# Mutating a helical minibinder against a bacterial nucleotidyltransferase

A tyrosine on one helix of this bacterial nucleotidyltransferase offers a binder both a ring to lean on and a hydroxyl to hydrogen-bond with. From there the site runs across hydrophobic side chains and a strand to a stretch rich in arginine.

Target sequence: MMAHSRAASKEEVLRILRESLPDLSRRYGVARCALYGSFSRGEPGPESDVDVLVELTRPLGLEFVDLVYDLEQRLGRRVEVITFDTLQSRLKHRRYREVAEDIERTLIDVKATAG

Starting binder, 65 residues: SKEERMRMVDESYRRLDIAKAILAEGIKEFAREMGLSPEEEADLLRKLAYFFHYLKQQIEVPYLN

The predicted pose of the binder on its target:
């Protein structure tokens, strides 16, 4: 059940993530985030999930679920979250490398706004 | 070896998938017994899915590196 307006474009998603990053950092230890997948390519469908990479300063355990729900509430869409550590590990293994390289090539890093 | 490490990751994924399926059935039985709404049941199942998605990432990182 989503109560916020639904993000519809790459630019809208990036703006929301950028504005959210200070709060996500405080609540969940998110040091960095990036957009990947169909939104990063500018090709989202009506039902596309938002795919987000995060760097965490600490392991989250069950708080990972809270992070995903929080992002879904902010974006008005389903969100999939993977960590940068996961991406880096997959880049090193041939079974996953092709997909991981596409993610790395197309990701858009979100930089926090100062202040 | 890399092949042996990959086999261990695959085995861990299978075990996690089995565990998730068992827990999902338990959630469905709980929802029926407690009279939860379809929305409440779906929410519990979604939480389970998100948690297992994170667990799979936590398992694979040390073995794929």
């Amino acid at each position: 059940m989503m109560a916020h307006s639904r993000a519809a474009s790459k630019e809208e998603v990036l703006r929301i993530l950028r504005e959210s990053l200070p709060d996500l950092s405080r609540r969940y230890g998110v040091a960095r985030c990036a957009l990947y997948g169909s939104f990063s390519r500018g090709e989202p469908g009506p039902e596309s999930d938002v795919d987000v990479l995060v760097e965490l300063t600490r392991p989250l355990g069950l708080e990972f679920v809270d992070l995903v729900y929080d992002l879904e509430q902010r974006l008005g869409r389903r969100v999939e979250v993977i960590t940068f550590d996961t991406l880096q590990s997959r880049l090193k293994h041939r079974r996953y490398r092709e997909v991981a390289e596409d993610i790395e090539r197309t990701l858009i890093d979100v930089k926090a706004t100062a202040g | 070896s890399k092949e042996e490490r990959m086999r261990m990751v695959d085995e861990s994924y299978r075990r996690l998938d089995i565990a998730k399926a068992i827990l999902a059935e338990g959630i469905k039985e709980f929802a029926r017994e407690m009279g939860l709404s379809p929305e409440e049941e779906a929410d519990l199942l979604r939480k389970l899915a998100y948690f297992f998605h994170y667990l799979k990432q936590q398992i694979e990182v040390p073995y794929l590196n």

Every structure and binding change here comes from computation, with nothing measured at the bench. Each trial mutates the baseline, the best binder so far.

## Trial 1: D43N, R46A, Y54E, L64G

Binder Asp43 and Arg46 hydrogen-bond to target Tyr69. Tyr54 bonds to the backbone of target Leu60 and rests against Gly61 and Phe64, while binder Leu64 touches target Ser89, His93 and Tyr96.

This set is worth a look because it sharply impairs predicted binding. No reliable pose emerges. Burying a charge at position 54 may be costly, but the four mutations cannot be separated.

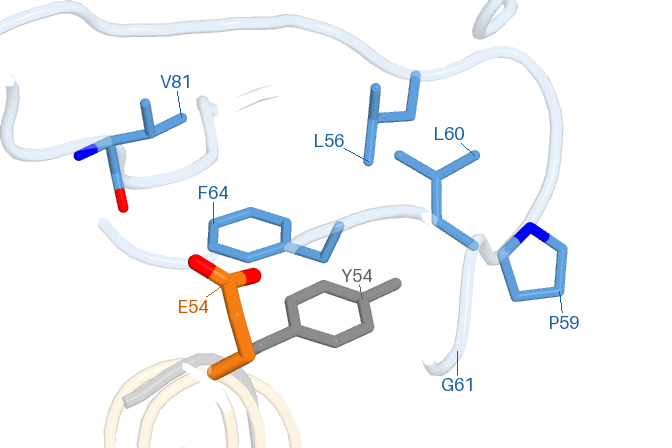
Y54E, overlaid on the earlier pose near target Leu60, Gly61 and Phe64, with the old side chain gray, the new one orange and target residues blue. Throughout, dashed lines are the polar contacts of just the one model drawn; the text goes by what most predictions agree on, which may be fewer bonds.

## Trial 2: Y54E, Q57N, E60Y, N65T

Besides Tyr54, this changes Gln57, which hydrogen-bonds to target Thr86 and the backbone of Val81 and Thr83. Binder Glu60 pairs with target Arg90, and Asn65 bonds to target Ser89.

As modeled, the combination appears to impair binding severely, and its placement is uncertain. The shorter asparagine may not reach the target's strand, though Y54E is also a suspect.

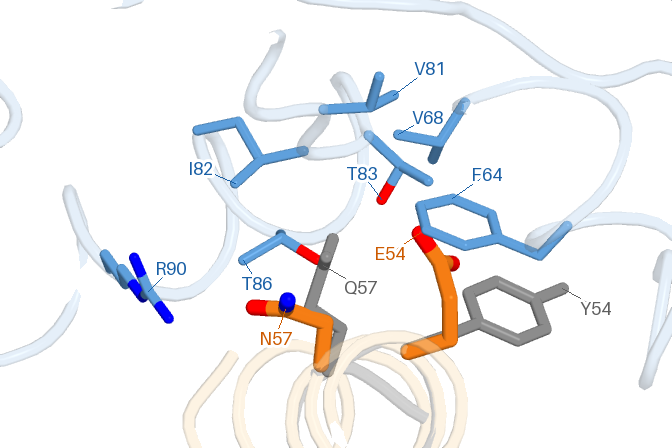
Q57N and Y54E, overlaid on the earlier pose near target Phe64, Val81, Thr83 and Thr86.

## Trial 3: K2E, Y13H, R14E, D17N

All four lie in the binder's first helix. Tyr13 grazes target Tyr96, and the others have no lasting partner.

Binding-wise, the variant is predicted to be improved, and it becomes the baseline. Glu2 forms a salt bridge and a backbone hydrogen bond with target Arg94, while the other new residues make no persistent contact. Less positive charge may suit this basic region, but no single mutation can take the credit.

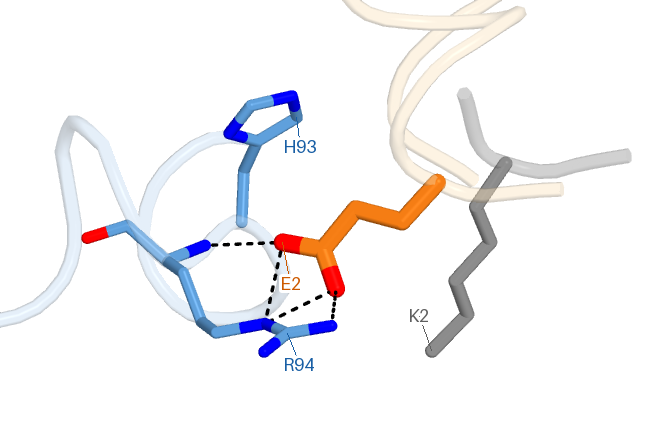
K2E beside target His93 and Arg94.

## Trial 4: E2V

This removes the glutamate that pairs with target Arg94.

Predicted binding resembles that of the baseline, which keeps Glu2. Val2 settles against target His93 instead, so the salt bridge seems dispensable.

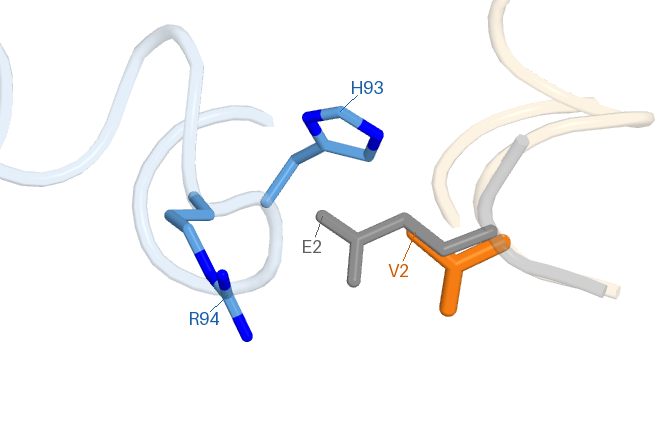
E2V beside target His93 and Arg94.

## Trial 5: R46A, Y50V, H53R, V61Y

Binder Arg46 touches target Tyr69 and Arg78 and pairs with Glu72. Tyr50 covers target Val65, Val68 and Tyr69 and bonds to Glu72. His53 bonds to target Glu80, and Val61 meets target Asp85.

Against the baseline, the variant ties on predicted affinity and is not kept. Val50 contacts target Phe64, Val65 and Val68, and Arg53 forms a salt bridge with target Glu80, though near the like-charged Arg78. Ala46 and Tyr61 only brush the surface, and binder Asp43 lets go of target Tyr69. Gains may offset losses.

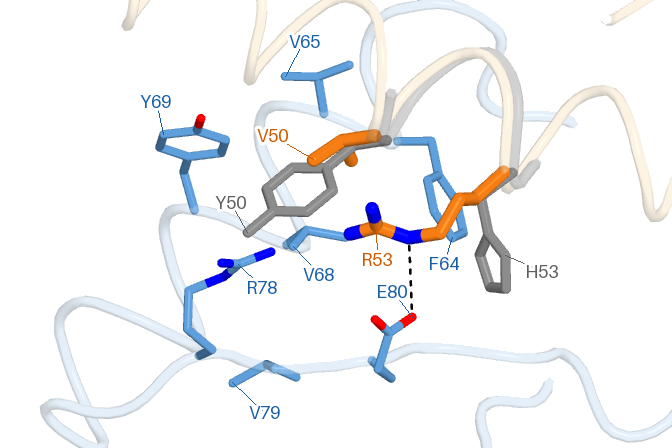
Y50V and H53R near target Phe64, Val65, Val68, Arg78 and Glu80.

## Trial 6: H13N, F51L, Y54K, Q57M

His13 has no regular partner, and Phe51 lies against target Gly61 and Leu62. Tyr54 and Gln57 both hydrogen-bond to the target's backbone.

This variant merits attention because predicted binding falls steeply, leaving no dependable pose. Methionine cannot reproduce glutamine's hydrogen bonds, and lysine brings charge to a hydrophobic patch. Either could contribute.

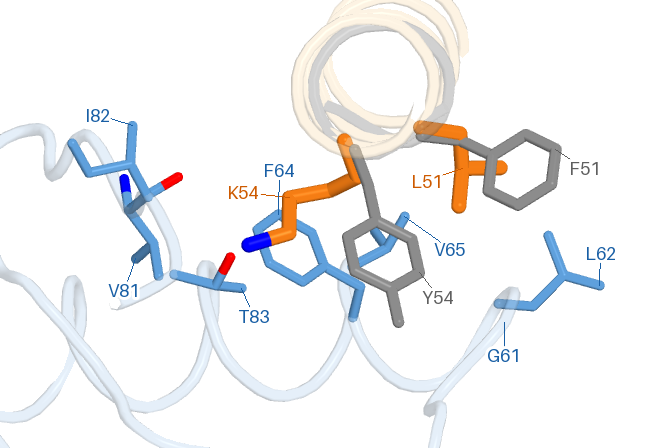
Y54K and F51L, overlaid on the earlier pose near target Gly61, Leu62, Phe64 and Val65.

## Trial 7: P62Y

Pro62 sits late in the binder's second helix, with no sustained target contact.

Modeled alone, P62Y appears to enhance binding and is carried forward. Tyr62 finds no steady partner either, and binder Leu64 loses target Ser89, so contacts do not explain the gain. Proline lacks the backbone NH that helices use, and replacing it may steady the helix end.

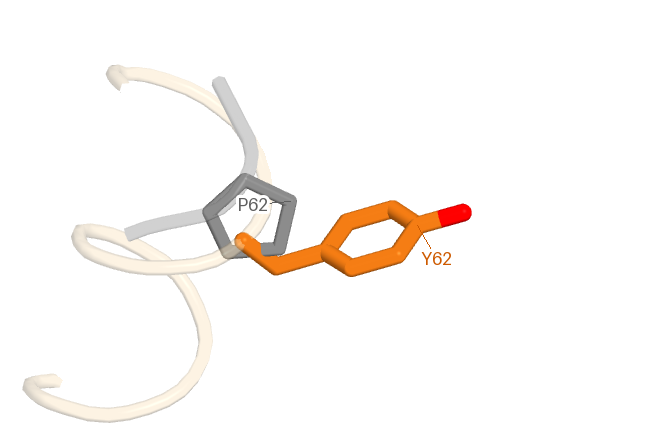
P62Y, with no target residue close enough to draw.

## Trial 8: R46A, Y54F, E60R, V61A

Binder Arg46 engages target Tyr69 and Glu72, and Tyr54 bonds to target Leu60. Glu60 pairs with target Arg90, and Val61 touches target Asp85 and Thr86.

In the prediction, this variant's binding is heavily impaired, with no trustworthy pose. Plausible causes include losing the Tyr54 hydroxyl and placing an arginine opposite target Arg90.

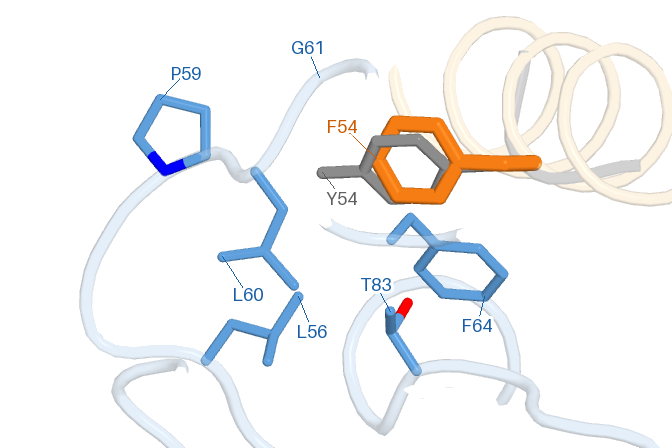
Y54F, overlaid on the earlier pose near target Leu60, Gly61 and Phe64.

## Trial 9: Y54I

Here Tyr54 changes alone. It contacts target Gly61 and Phe64 and bonds to the Leu60 backbone.

Computed binding trails that of the baseline. Ile54 retains only target Phe64, suggesting that hydrophobicity cannot replace tyrosine's reach and hydroxyl.

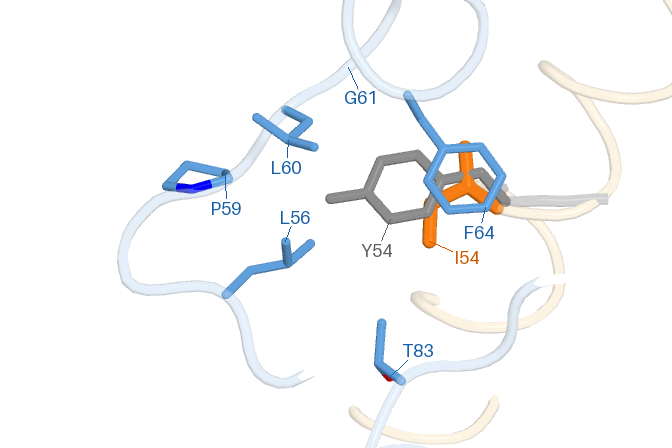
Y54I near target Leu60, Gly61 and Phe64.

## Trial 10: E2A, D10I, Q57V, N65A

In the current baseline, Glu2 rests on target His93, Asp10 pairs with target Arg95, and Asn65 bonds to target Lys92. Gln57 holds the target's strand and Thr86.

The variant loses badly on predicted affinity and cannot be placed with confidence. All four replacements are nonpolar, so the combined loss of hydrogen bonds and a salt bridge is a likely reason.

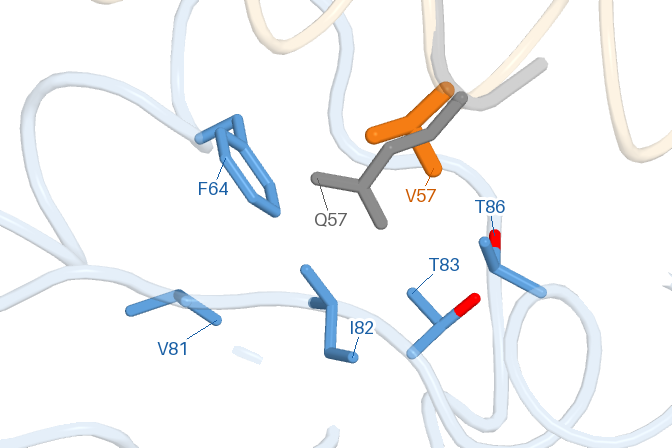
Q57V near target Val81, Ile82, Thr83 and Thr86.

## Trial 11: E2L, R46Q, Y54F, L64F

Binder Glu2 touches target His93, and Leu64 touches target His93 and Tyr96. Arg46 pairs with target Glu72, and Tyr54 bonds to target Leu60.

The set is instructive because it greatly weakens predicted binding. Phe54 nestles against target Leu56, Leu60 and Phe64 without the hydrogen bond. Gln46 keeps only target Tyr69, and Leu2 skims target Lys92. Binder Phe64 contacts target Ser89, Lys92 and His93, while Met6 shifts from target Arg95 and Tyr96 to Arg94. The lost polar contacts may outweigh the new packing.

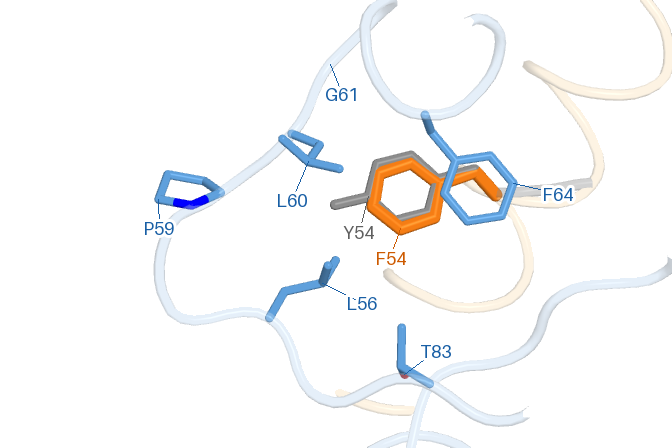
Y54F near target Leu56, Leu60 and Phe64.

## Trial 12: L64Y

Binder Leu64, near the chain's end, leans on target His93 and Tyr96.

Modeled here, L64Y appears to leave binding unaffected, so leucine stays. Tyr64 touches target Ser89, Lys92 and His93 and adds a backbone hydrogen bond with Lys92. Binder Glu3 pairs with target Arg94, but positions 6 and 64 both lose target Tyr96, perhaps an even trade.

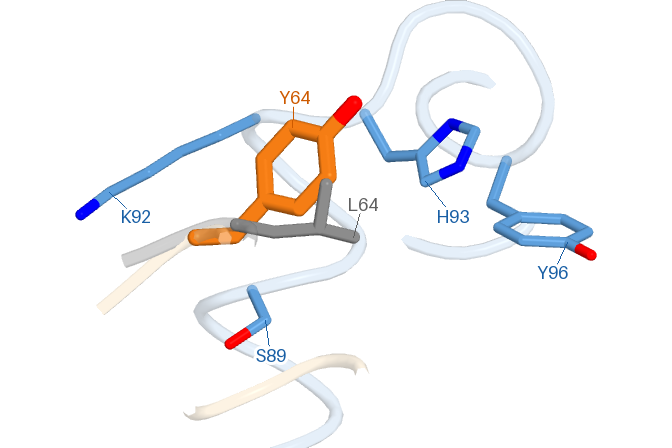
L64Y among target Ser89, Lys92, His93 and Tyr96.

## Trial 13: V61I

Binder Val61 sits against target Asp85 and Thr86.

Predicted binding is essentially unchanged, and valine is retained. Ile61 keeps the same partners, so its extra carbon seems to add little, even though binder Tyr54 gains a bond to the backbone of target Gly61.

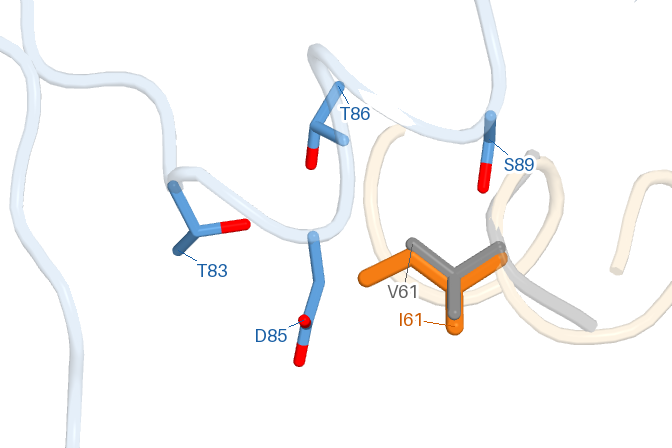
V61I beside target Asp85 and Thr86.

## Trial 14: H53F

Binder His53 lies against target Glu80.

Computed binding by H53F resembles that of the baseline, which stands. Phe53 touches target Glu80 and Ile82, suggesting that this position does not require a polar side chain.

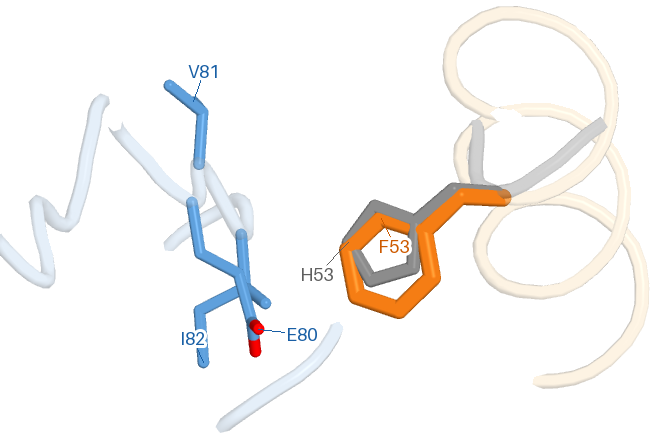
H53F beside target Glu80, Val81 and Ile82.

## Trial 15: Y54L

Leucine replaces the ring that meets target Gly61 and Phe64 and the hydroxyl that bonds to Leu60.

Against the baseline, Y54L loses on predicted affinity. Leu54 keeps both packing partners but not the hydrogen bond, and binder Val61 slips off target Thr86. As with isoleucine, the missing hydroxyl probably matters, though ring shape may too.

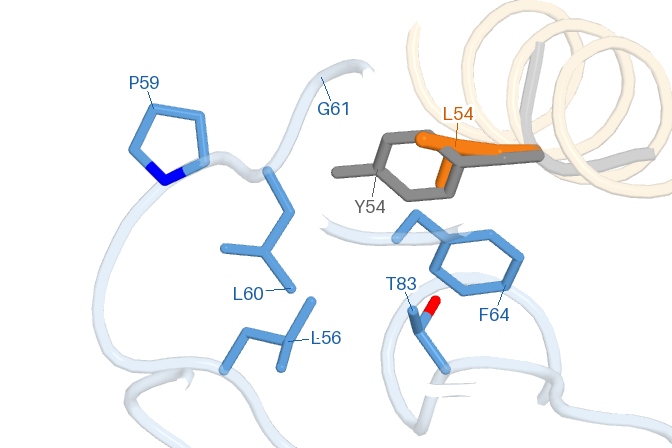
Y54L near target Leu60, Gly61 and Phe64.

## Trial 16: K47I, F51T, E60Y, L64Q

Binder Lys47 rests on target Val65 and Tyr69, and Phe51 on target Gly61 and Leu62. Glu60 pairs with target Arg90, and Leu64 meets target His93 and Tyr96.

This combination deserves a look because it strongly impairs predicted binding. Ile47 keeps its partners, Tyr60 reaches target His93 and Tyr96, and Gln64 bonds to target His93. However, Thr51 makes only glancing contact and the salt bridge is gone, which together may explain the drop.

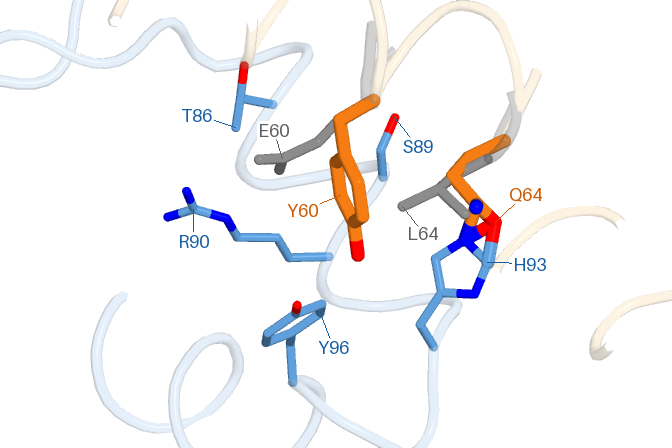
E60Y and L64Q near target Ser89, Arg90, His93 and Tyr96.

## What the target wants

The best design, from trial 7, carries K2E, Y13H, R14E, D17N and P62Y. Its predicted binding is far better than the starting binder's, and its modeled interface is confident.

Final binder: SEEERMRMVDESHERLNIAKAILAEGIKEFAREMGLSPEEEADLLRKLAYFFHYLKQQIEVYYLN

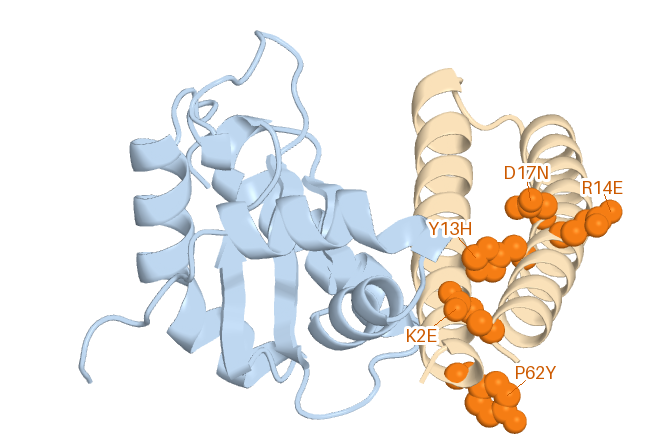
The final complex, with the target pale blue, the binder pale orange and side chains that differ from the start as orange spheres.

The predictions most clearly favor tyrosine at binder position 54, packing against target Gly61 and Phe64 while bonding to the Leu60 backbone. They also appear to favor Gln57 along the target's strand, a large hydrophobic residue at 51, and acids at 10 and 60 facing target Arg95 and Arg90, although these change only in groups.

Binder Asp43, Arg46, Lys47 and Tyr50 surround target Tyr69, a region that tolerates some rearrangement. Positions 2, 53, 61 and 64 accept alternatives without predicted gain. The predictions prefer the less positive first helix and tyrosine over proline at 62. They argue against aliphatic or charged replacements for Tyr54, and against stripping several polar contacts from the middle and end of the second helix at once.